Biochemist: The target is GrpE, the nucleotide exchange factor for DnaK: MDKKNEQQEVREENDTSINQESETQVELEEEVVNEECETSSEKTDEKEVDDENVTDINSKLAEKKLQDELDELNDKYQRLQAEYANYRRRTQQEKETIGVFANEKIITELIPVIDSMERALDACEDKEDTMYKGISLVHKQLIDTLVKFGVEEIEAESKEFDPNLHLAVMQESVDGVEANQIVMVLQKGYKLGTKVVRPSMVKVSC

The starting design is a 68-residue minibinder: MRRVLEINLEYMRELADSDDEEDYERAAFIYEAFENFEPEDEGERELLEELFRAFERMWRRWRRRRRQ

Computed backbone of the complex, before any changes:
């Protein structure tokens, strides 16, 4: 039933961490974390020998077997500790990434709302109107709030066109201006950290 | 609009072989900007068709990845 090799071929699914070989610190206490799990086990080959000191021989074989098992357990323990430490670090990083991803979705859905507020403000003829001033303040508060979460407007004015940041949707021939220069920003772009959430839509020179 | 279509086609082709989600999202922004564009001459039509074809190939690859 029990294959001899199963003990020595422990391919724990947790061996995915690239463990370098790390020897067991065999002490009364195990506390080290192993990186790679190599199960070493010993088959008992306790065998009775006639008319010799059978009790002594069996005792020494049993003692060696137990010591080998202790060494194997220490190795496994060290590997498990290393795997757990790596798992905990990776999981924490993933949790932080998930948080940024969740904020990204909300921010992405808010950008069209910001666009609509800006269009409404631009449509207002009387910029001294109390309603205009009130909405402008709310707009500023919204932008300031997004900045706290890492949102930045992609600067496109007076910049050379960069396809990683801008999306060219119109062209204009401008005397004295080389091709691929941004002539006008048609729609603001936004980024969150290094990720472009929405590229700036621009008119480029041709 | 020929220059604009050329710019976007060149960039779409740079993105076409990427498996990065951000590159796919960028390709999608480009496609969406032009999906309702009406070409005025055959040159624009050809560029637009190449743009759509490049995005379609990328989108099909992206769909296969998400099914796995």
């Amino acid at each position: 039933m029990d294959k001899k090799n199963e003990q020595q071929e422990v391919r724990e699914e947790n061996d995915t961490s690239i463990n370098q070989e790390s020897e067991t610190q065999v002490e009364l206490e195990e506390e080290v974390v192993n990186e790679e799990c190599e199960t070493s086990s010993e088959k008992t080959d306790e065998k009775e020998v006639d008319d010799e000191n059978v009790t002594d021989i069996n005792s020494k074989l049993a003692e060696k077997k137990l010591q080998d098992e202790l060494d194997e357990l220490n190795d496994k323990y060290q590997r498990l500790q290393a795997e757990y430490a790596n798992y905990r670090r990776r999981t924490q990083q993933e949790k932080e990434t998930i948080g940024v991803f969740a904020n990204e979705k909300i921010i992405t859905e808010l950008i069209p709302v910001i666009d609509s507020m800006e269009r409404a403000l631009d449509a207002c003829e009387d910029k001294e109107d109390t309603m205009y001033k009130g909405i402008s303040l709310v707009h500023k508060q919204l932008i300031d709030t997004l900045v706290k979460f890492g949102v930045e407007e992609i600067e496109a004015e007076s910049k050379e066109f960069d396809p990683n940041l801008h999306l060219a949707v119109m062209q204009e021939s401008v005397d004295g201006v080389e091709a691929n220069q941004i002539v006008m920003v048609l729609q603001k772009g936004y980024k969150l950290g290094t990720k472009v959430v929405r590229p700036s839509m621009v008119k480029v020179s041709c | 609009m020929r220059r604009v279509l050329e710019i976007n086609l060149e960039y779409m082709r740079e993105l076409a072989d990427s498996d990065d989600e951000e590159d796919y999202e960028r390709a999608a922004f480009i496609y969406e900007a032009f999906e309702n564009f009406e070409p005025e001459d055959e040159g624009e039509r050809e560029l637009l068709e190449e743009l759509f074809r490049a995005f379609e190939r990328m989108w099909r690859r992206w769909r296969r990845r998400r099914r796995q």

Where does it sit?

Structural biologist: The structures and outcomes here are a model's predictions, unverified by measurement. Two binder helices lie against strands and loops near the target's C-terminus. Helix 1 runs from target P163 and N164 to Q171 and C206, while helix 2 covers target L167 and much of the stretch from K195 to P199.

Biochemist: Consider the binder substitutions N8W and F34L. Do they raise, lower, or preserve binding?

Structural biologist: They sharply lower predicted binding. Binder N8 hydrogen-bonds to the backbone of target A168, while F34 only grazes target A168 and V169. The variant has no reliable placement. Tryptophan may be too bulky to replace that small amide, but the two effects can't be separated.

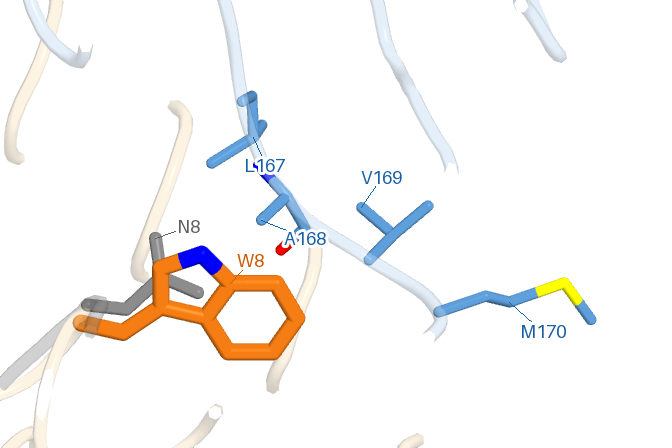
N8W overlaid on the earlier pose near target L167 to M170, with the old side chain gray, the new one orange and target residues blue. Each close-up shows one of several predicted models, with close polar atoms joined by dashes; the discussion ignores those that don't recur across predictions.

Biochemist: Explain what M1I with R3I does to binding.

Structural biologist: The pair is predicted to impair it severely. Binder M1 hardly meets the target, but R3 rests against target C206 and makes a backbone hydrogen bond to Q171. No convincing pose remains. Isoleucine branches close to the backbone and may fit poorly here, though either substitution could be responsible.

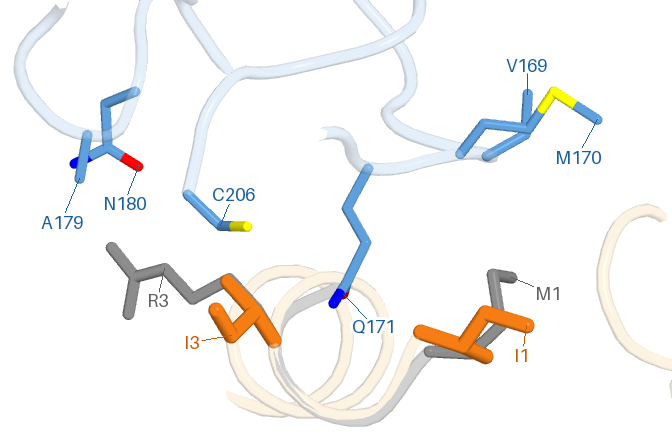
M1I and R3I overlaid on the earlier pose, near target M170, Q171 and C206.

Biochemist: Is the Y11G variant an upgrade or a downgrade?

Structural biologist: A large predicted downgrade. Binder Y11 lies against target P163 and N164 and hydrogen-bonds to the latter. Glycine removes that side chain and tends to destabilize helices, and either effect could explain why the binder's placement becomes uncertain.

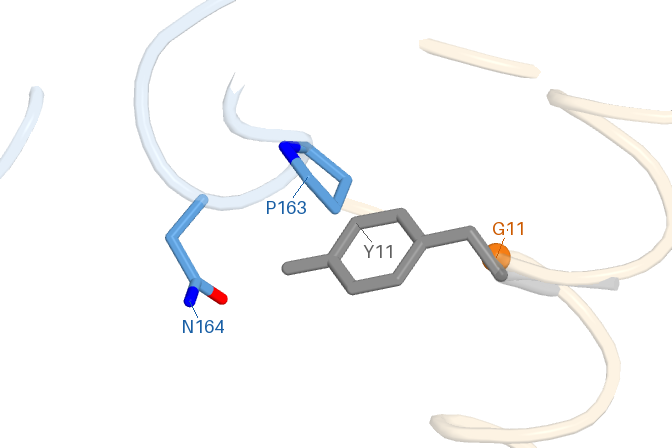
Y11G overlaid on the earlier pose, beside target P163 and N164.

Biochemist: Is it correct to say that F34Y outperforms the running best?

Structural biologist: No, it is predicted to underperform. Where phenylalanine only brushes the target, tyrosine hydrogen-bonds to the backbone of target A168, and binder V4 gains contact with that residue too. These gains don't explain the decline.

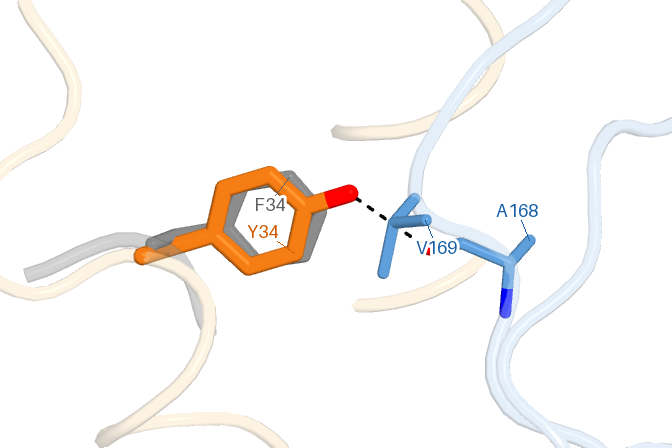
F34Y beside target A168 and V169.

Biochemist: True or false: R26E would favor binding.

Structural biologist: False; it is expected to disfavor binding strongly. Binder R26, on helix 2, only skims target N164, yet glutamate leaves no dependable pose. The charge reversal may matter, but so light a contact doesn't account for it.

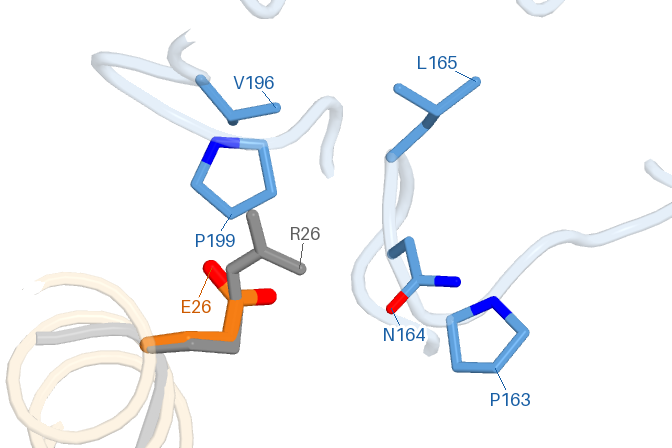
R26E overlaid on the earlier pose, near target N164, V196 and P199.

Biochemist: Evaluate E25Q with F29W against the running best, still the starting design.

Structural biologist: This variant probably outperforms it, and becomes the running best. Binder F29 contacts target V197, R198 and P199; the larger tryptophan also reaches V196, and the pose shifts. Binder Q25 makes no steady contact, giving up a salt bridge with target K195 but also a like-charge approach to target E104. Broader packing, reduced repulsion or both could be helping.

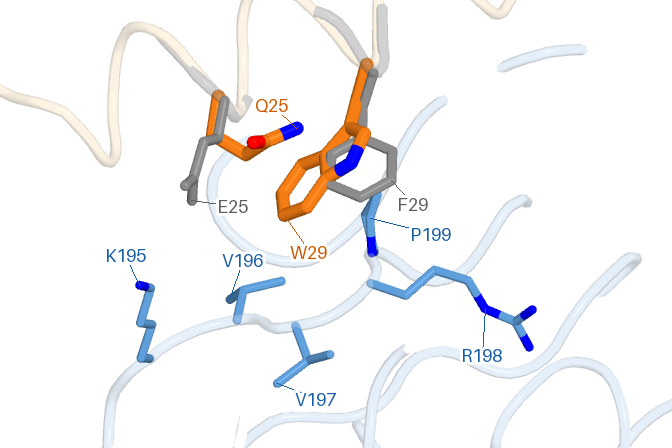
F29W and E25Q with target K195 to P199.

Biochemist: Consider adding Y11D and R26Y. Does binding rise, fall, or hold?

Structural biologist: It falls steeply in the prediction. In the running best, binder Y11 hydrogen-bonds to target N164 and the backbone of P163, and binder R26 now bonds to the backbone of N164. The variant can't be placed reliably, perhaps because both grips on this target loop change together.

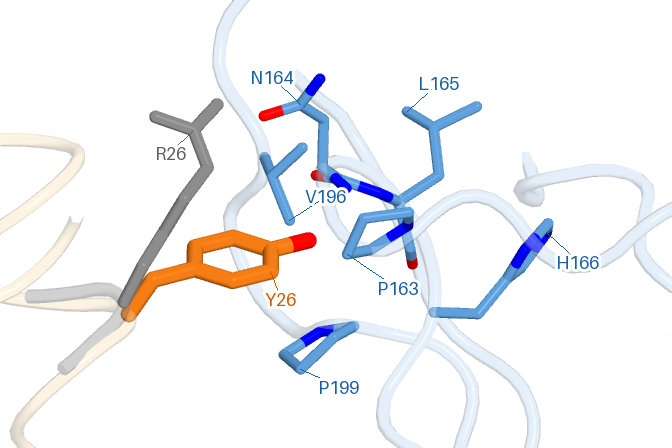
R26Y overlaid on the earlier pose, near target P163 to H166.

Biochemist: What do R3Q and N8V do to binding?

Structural biologist: They greatly impair modelled binding, leaving no trustworthy pose. Valine's side chain cannot reproduce the hydrogen bond from binder N8 to target A168, and glutamine may cover target C206 less well than R3 does. Neither substitution is isolated.

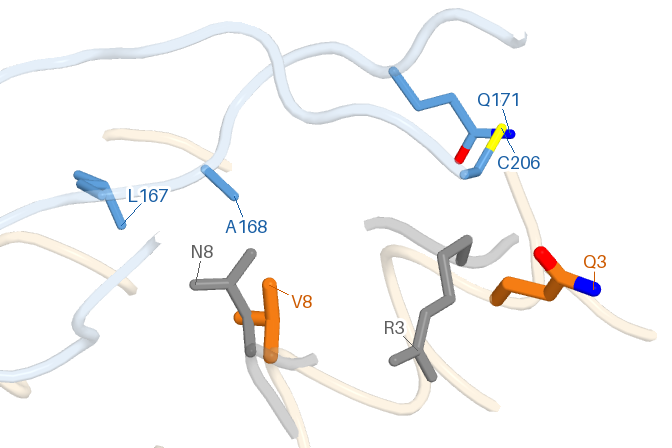
R3Q and N8V overlaid on the earlier pose, near target A168, Q171 and C206.

Biochemist: Is I7R with W29R an upgrade or a downgrade?

Structural biologist: A major downgrade, as computed. Binder I7 leans on target F161, and W29 covers target V196 to P199. With arginines there, the docking is uncertain, plausibly because two largely nonpolar contacts now have to accommodate charges.

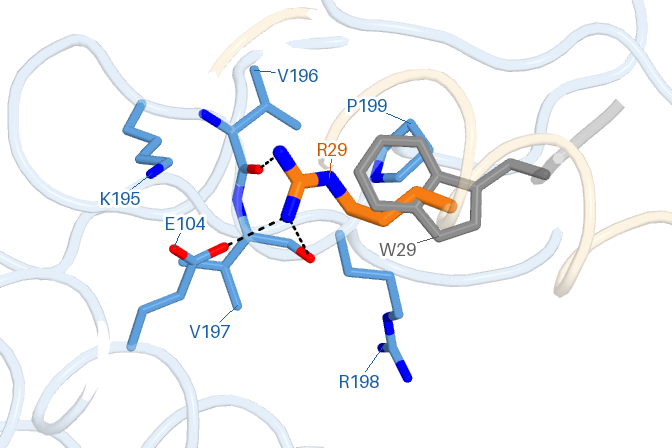
W29R with target E104 and K195 to P199.

Biochemist: Would it be fair to say that V4I with F34Y beats the running best?

Structural biologist: No, it is predicted to fall far short. Binder V4 nestles against target A168 to Q171, with a backbone hydrogen bond to Q171, while F34 remains peripheral. No clear pose emerges. Isoleucine may crowd the strand, but F34Y is already unfavorable alone in the starting design.

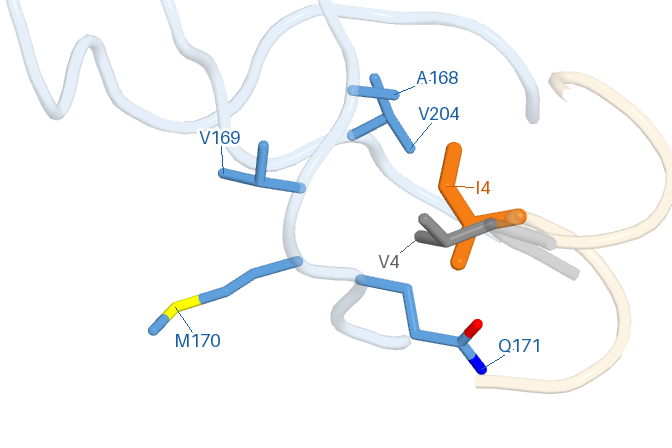
V4I overlaid on the earlier pose, near target A168 to Q171 and V204.

Biochemist: True or false: W29R alone would favor binding.

Structural biologist: False; predicted binding weakens. In a shifted pose, arginine hydrogen-bonds to the backbone of target V197 and still touches P199, but loses the packing against V196, V197 and R198. The new bond apparently can't replace a broad aromatic face.

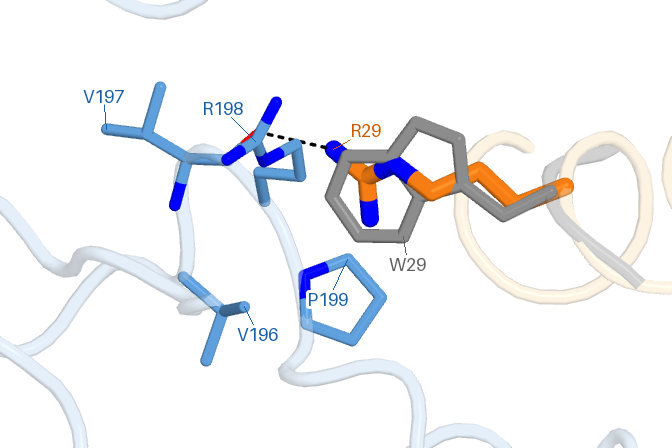
W29R beside target V196 to P199.

Biochemist: How does R3H compare with the running best?

Structural biologist: It probably does better, and is carried forward. Histidine keeps the backbone hydrogen bond to target Q171 and the contact with C206, and adds a hydrogen bond to N180. The pose shifts, bringing binder M1 against target M170 and costing binder Y11 its bond to target P163. A compact polar ring seems to suit this corner.

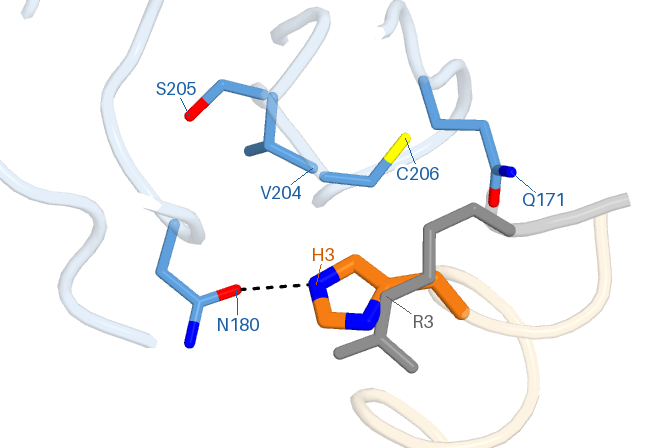
R3H with target Q171, N180 and C206.

Biochemist: Consider M1Y with R26I. Is binding raised, lowered, or preserved?

Structural biologist: Greatly lowered, by prediction. Binder Y1 only grazes target M170, where methionine packs, and I26 touches target N164 without arginine's hydrogen bond. The shifted pose loses contact between binder E22 and target K195, and between binder W29 and target R198. New contacts with target Y84, Y87 and R88, including a salt bridge, apparently don't compensate.

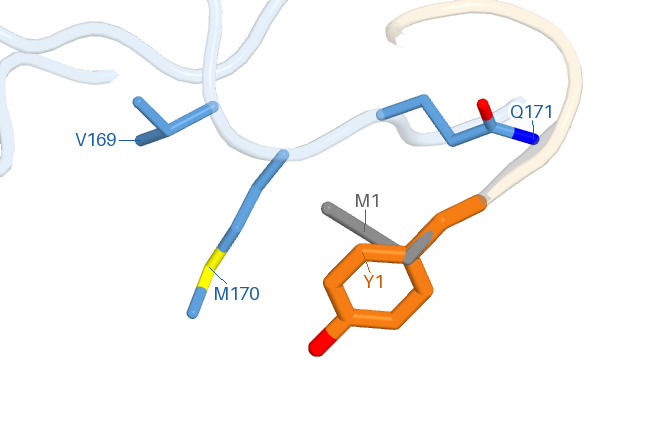
M1Y near target V169 to Q171, with the old binder overlaid on the new pose.

Biochemist: Explain what E46R does to binding.

Structural biologist: It leaves predicted binding about the same and isn't kept. Binder position 46 is on helix 3, and neither side chain makes steady contact with the target, which probably explains why reversing the charge matters so little.

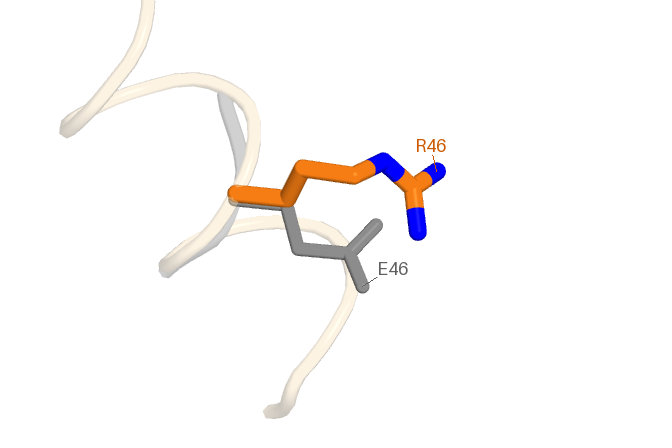
E46R, with no target residue close enough to be drawn.

Biochemist: Upgrade or downgrade: V4I with W29F?

Structural biologist: A steep predicted downgrade. Binder I4 touches the same target residues as valine, but the pose shifts and positions 3 and 4 both lose their backbone hydrogen bonds to target Q171. The bond to target N180 and binder M1's packing also go, and binder F29 doesn't reach target V196. Binder Q25 gains a bond to target K195. The larger I4 may pry helix 1 off the strand, though the smaller ring could contribute.

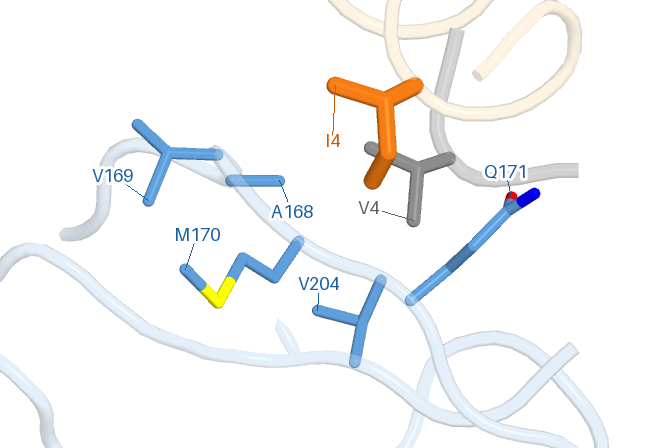
V4I with target A168 to Q171 and V204.

Biochemist: Is it correct that H3Y with Y11F outperforms the running best?

Structural biologist: Yes, it is predicted to, and both substitutions are kept. Binder Y3 retains histidine's contacts and also reaches target V204. Binder F11 loses the hydrogen bond to target N164 but lies against both P163 and N164, and binder R26 gains packing against N164 too. The hydroxyl at position 11 thus seems dispensable here, although neither substitution can take sole credit.

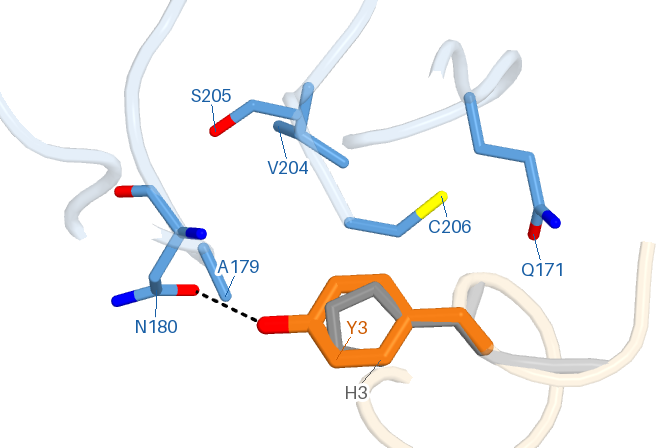
H3Y with target Q171, N180, V204 and C206.

Biochemist: True or false: F11E with E22W would favor binding.

Structural biologist: False; computed binding is much worse. Binder E11 keeps contact only with target P163, while position 22 trades target K195 for V196. As the pose shifts, binder Y3 loses its bond to target N180, and binder R26 bonds to target N164's side chain instead of its backbone. Losing the ring at position 11 would fit the glycine and aspartate results, but E22W may share the blame.

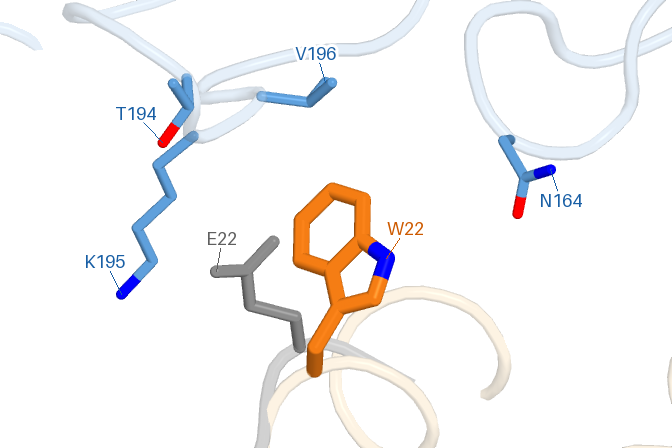
E22W near target N164 and T194 to V196.

Biochemist: Which design comes out best overall?

Structural biologist: The one carrying R3Y, Y11F, E25Q and F29W relative to the start. It is predicted to bind far better than the starting design, with a confidently modelled interface: MRYVLEINLEFMRELADSDDEEDYQRAAWIYEAFENFEPEDEGERELLEELFRAFERMWRRWRRRRRQ

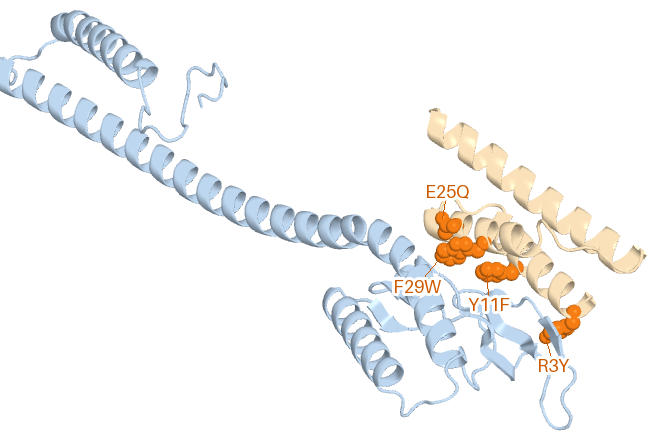
The final complex, with the target pale blue, the binder pale orange and side chains that differ from the start as orange spheres.

Biochemist: So what does this target want from a binder?

Structural biologist: The predictions favor rings at three binder positions: one that can hydrogen-bond at 3, by target N180, V204 and C206; phenylalanine or tyrosine at 11, against target P163 and N164; and tryptophan at 29, across target V196 to P199.

They also favor keeping binder R26 by target N164, and the backbone hydrogen bonds from positions 3 and 4 to target Q171. A small V4, a nonpolar I7 on target F161, N8 bonded to target A168 and a neutral residue at 25 all look useful, though that evidence comes from paired substitutions. Binder I30 and A33 cover target L167 but are untested.

The predictions argue against glycine or acids at 11, glutamate at 26, arginine at 29, tyrosine at 34 and probably extra bulk at 4. On this surface, a new hydrogen bond is not enough to expect tighter binding, especially when it costs packing.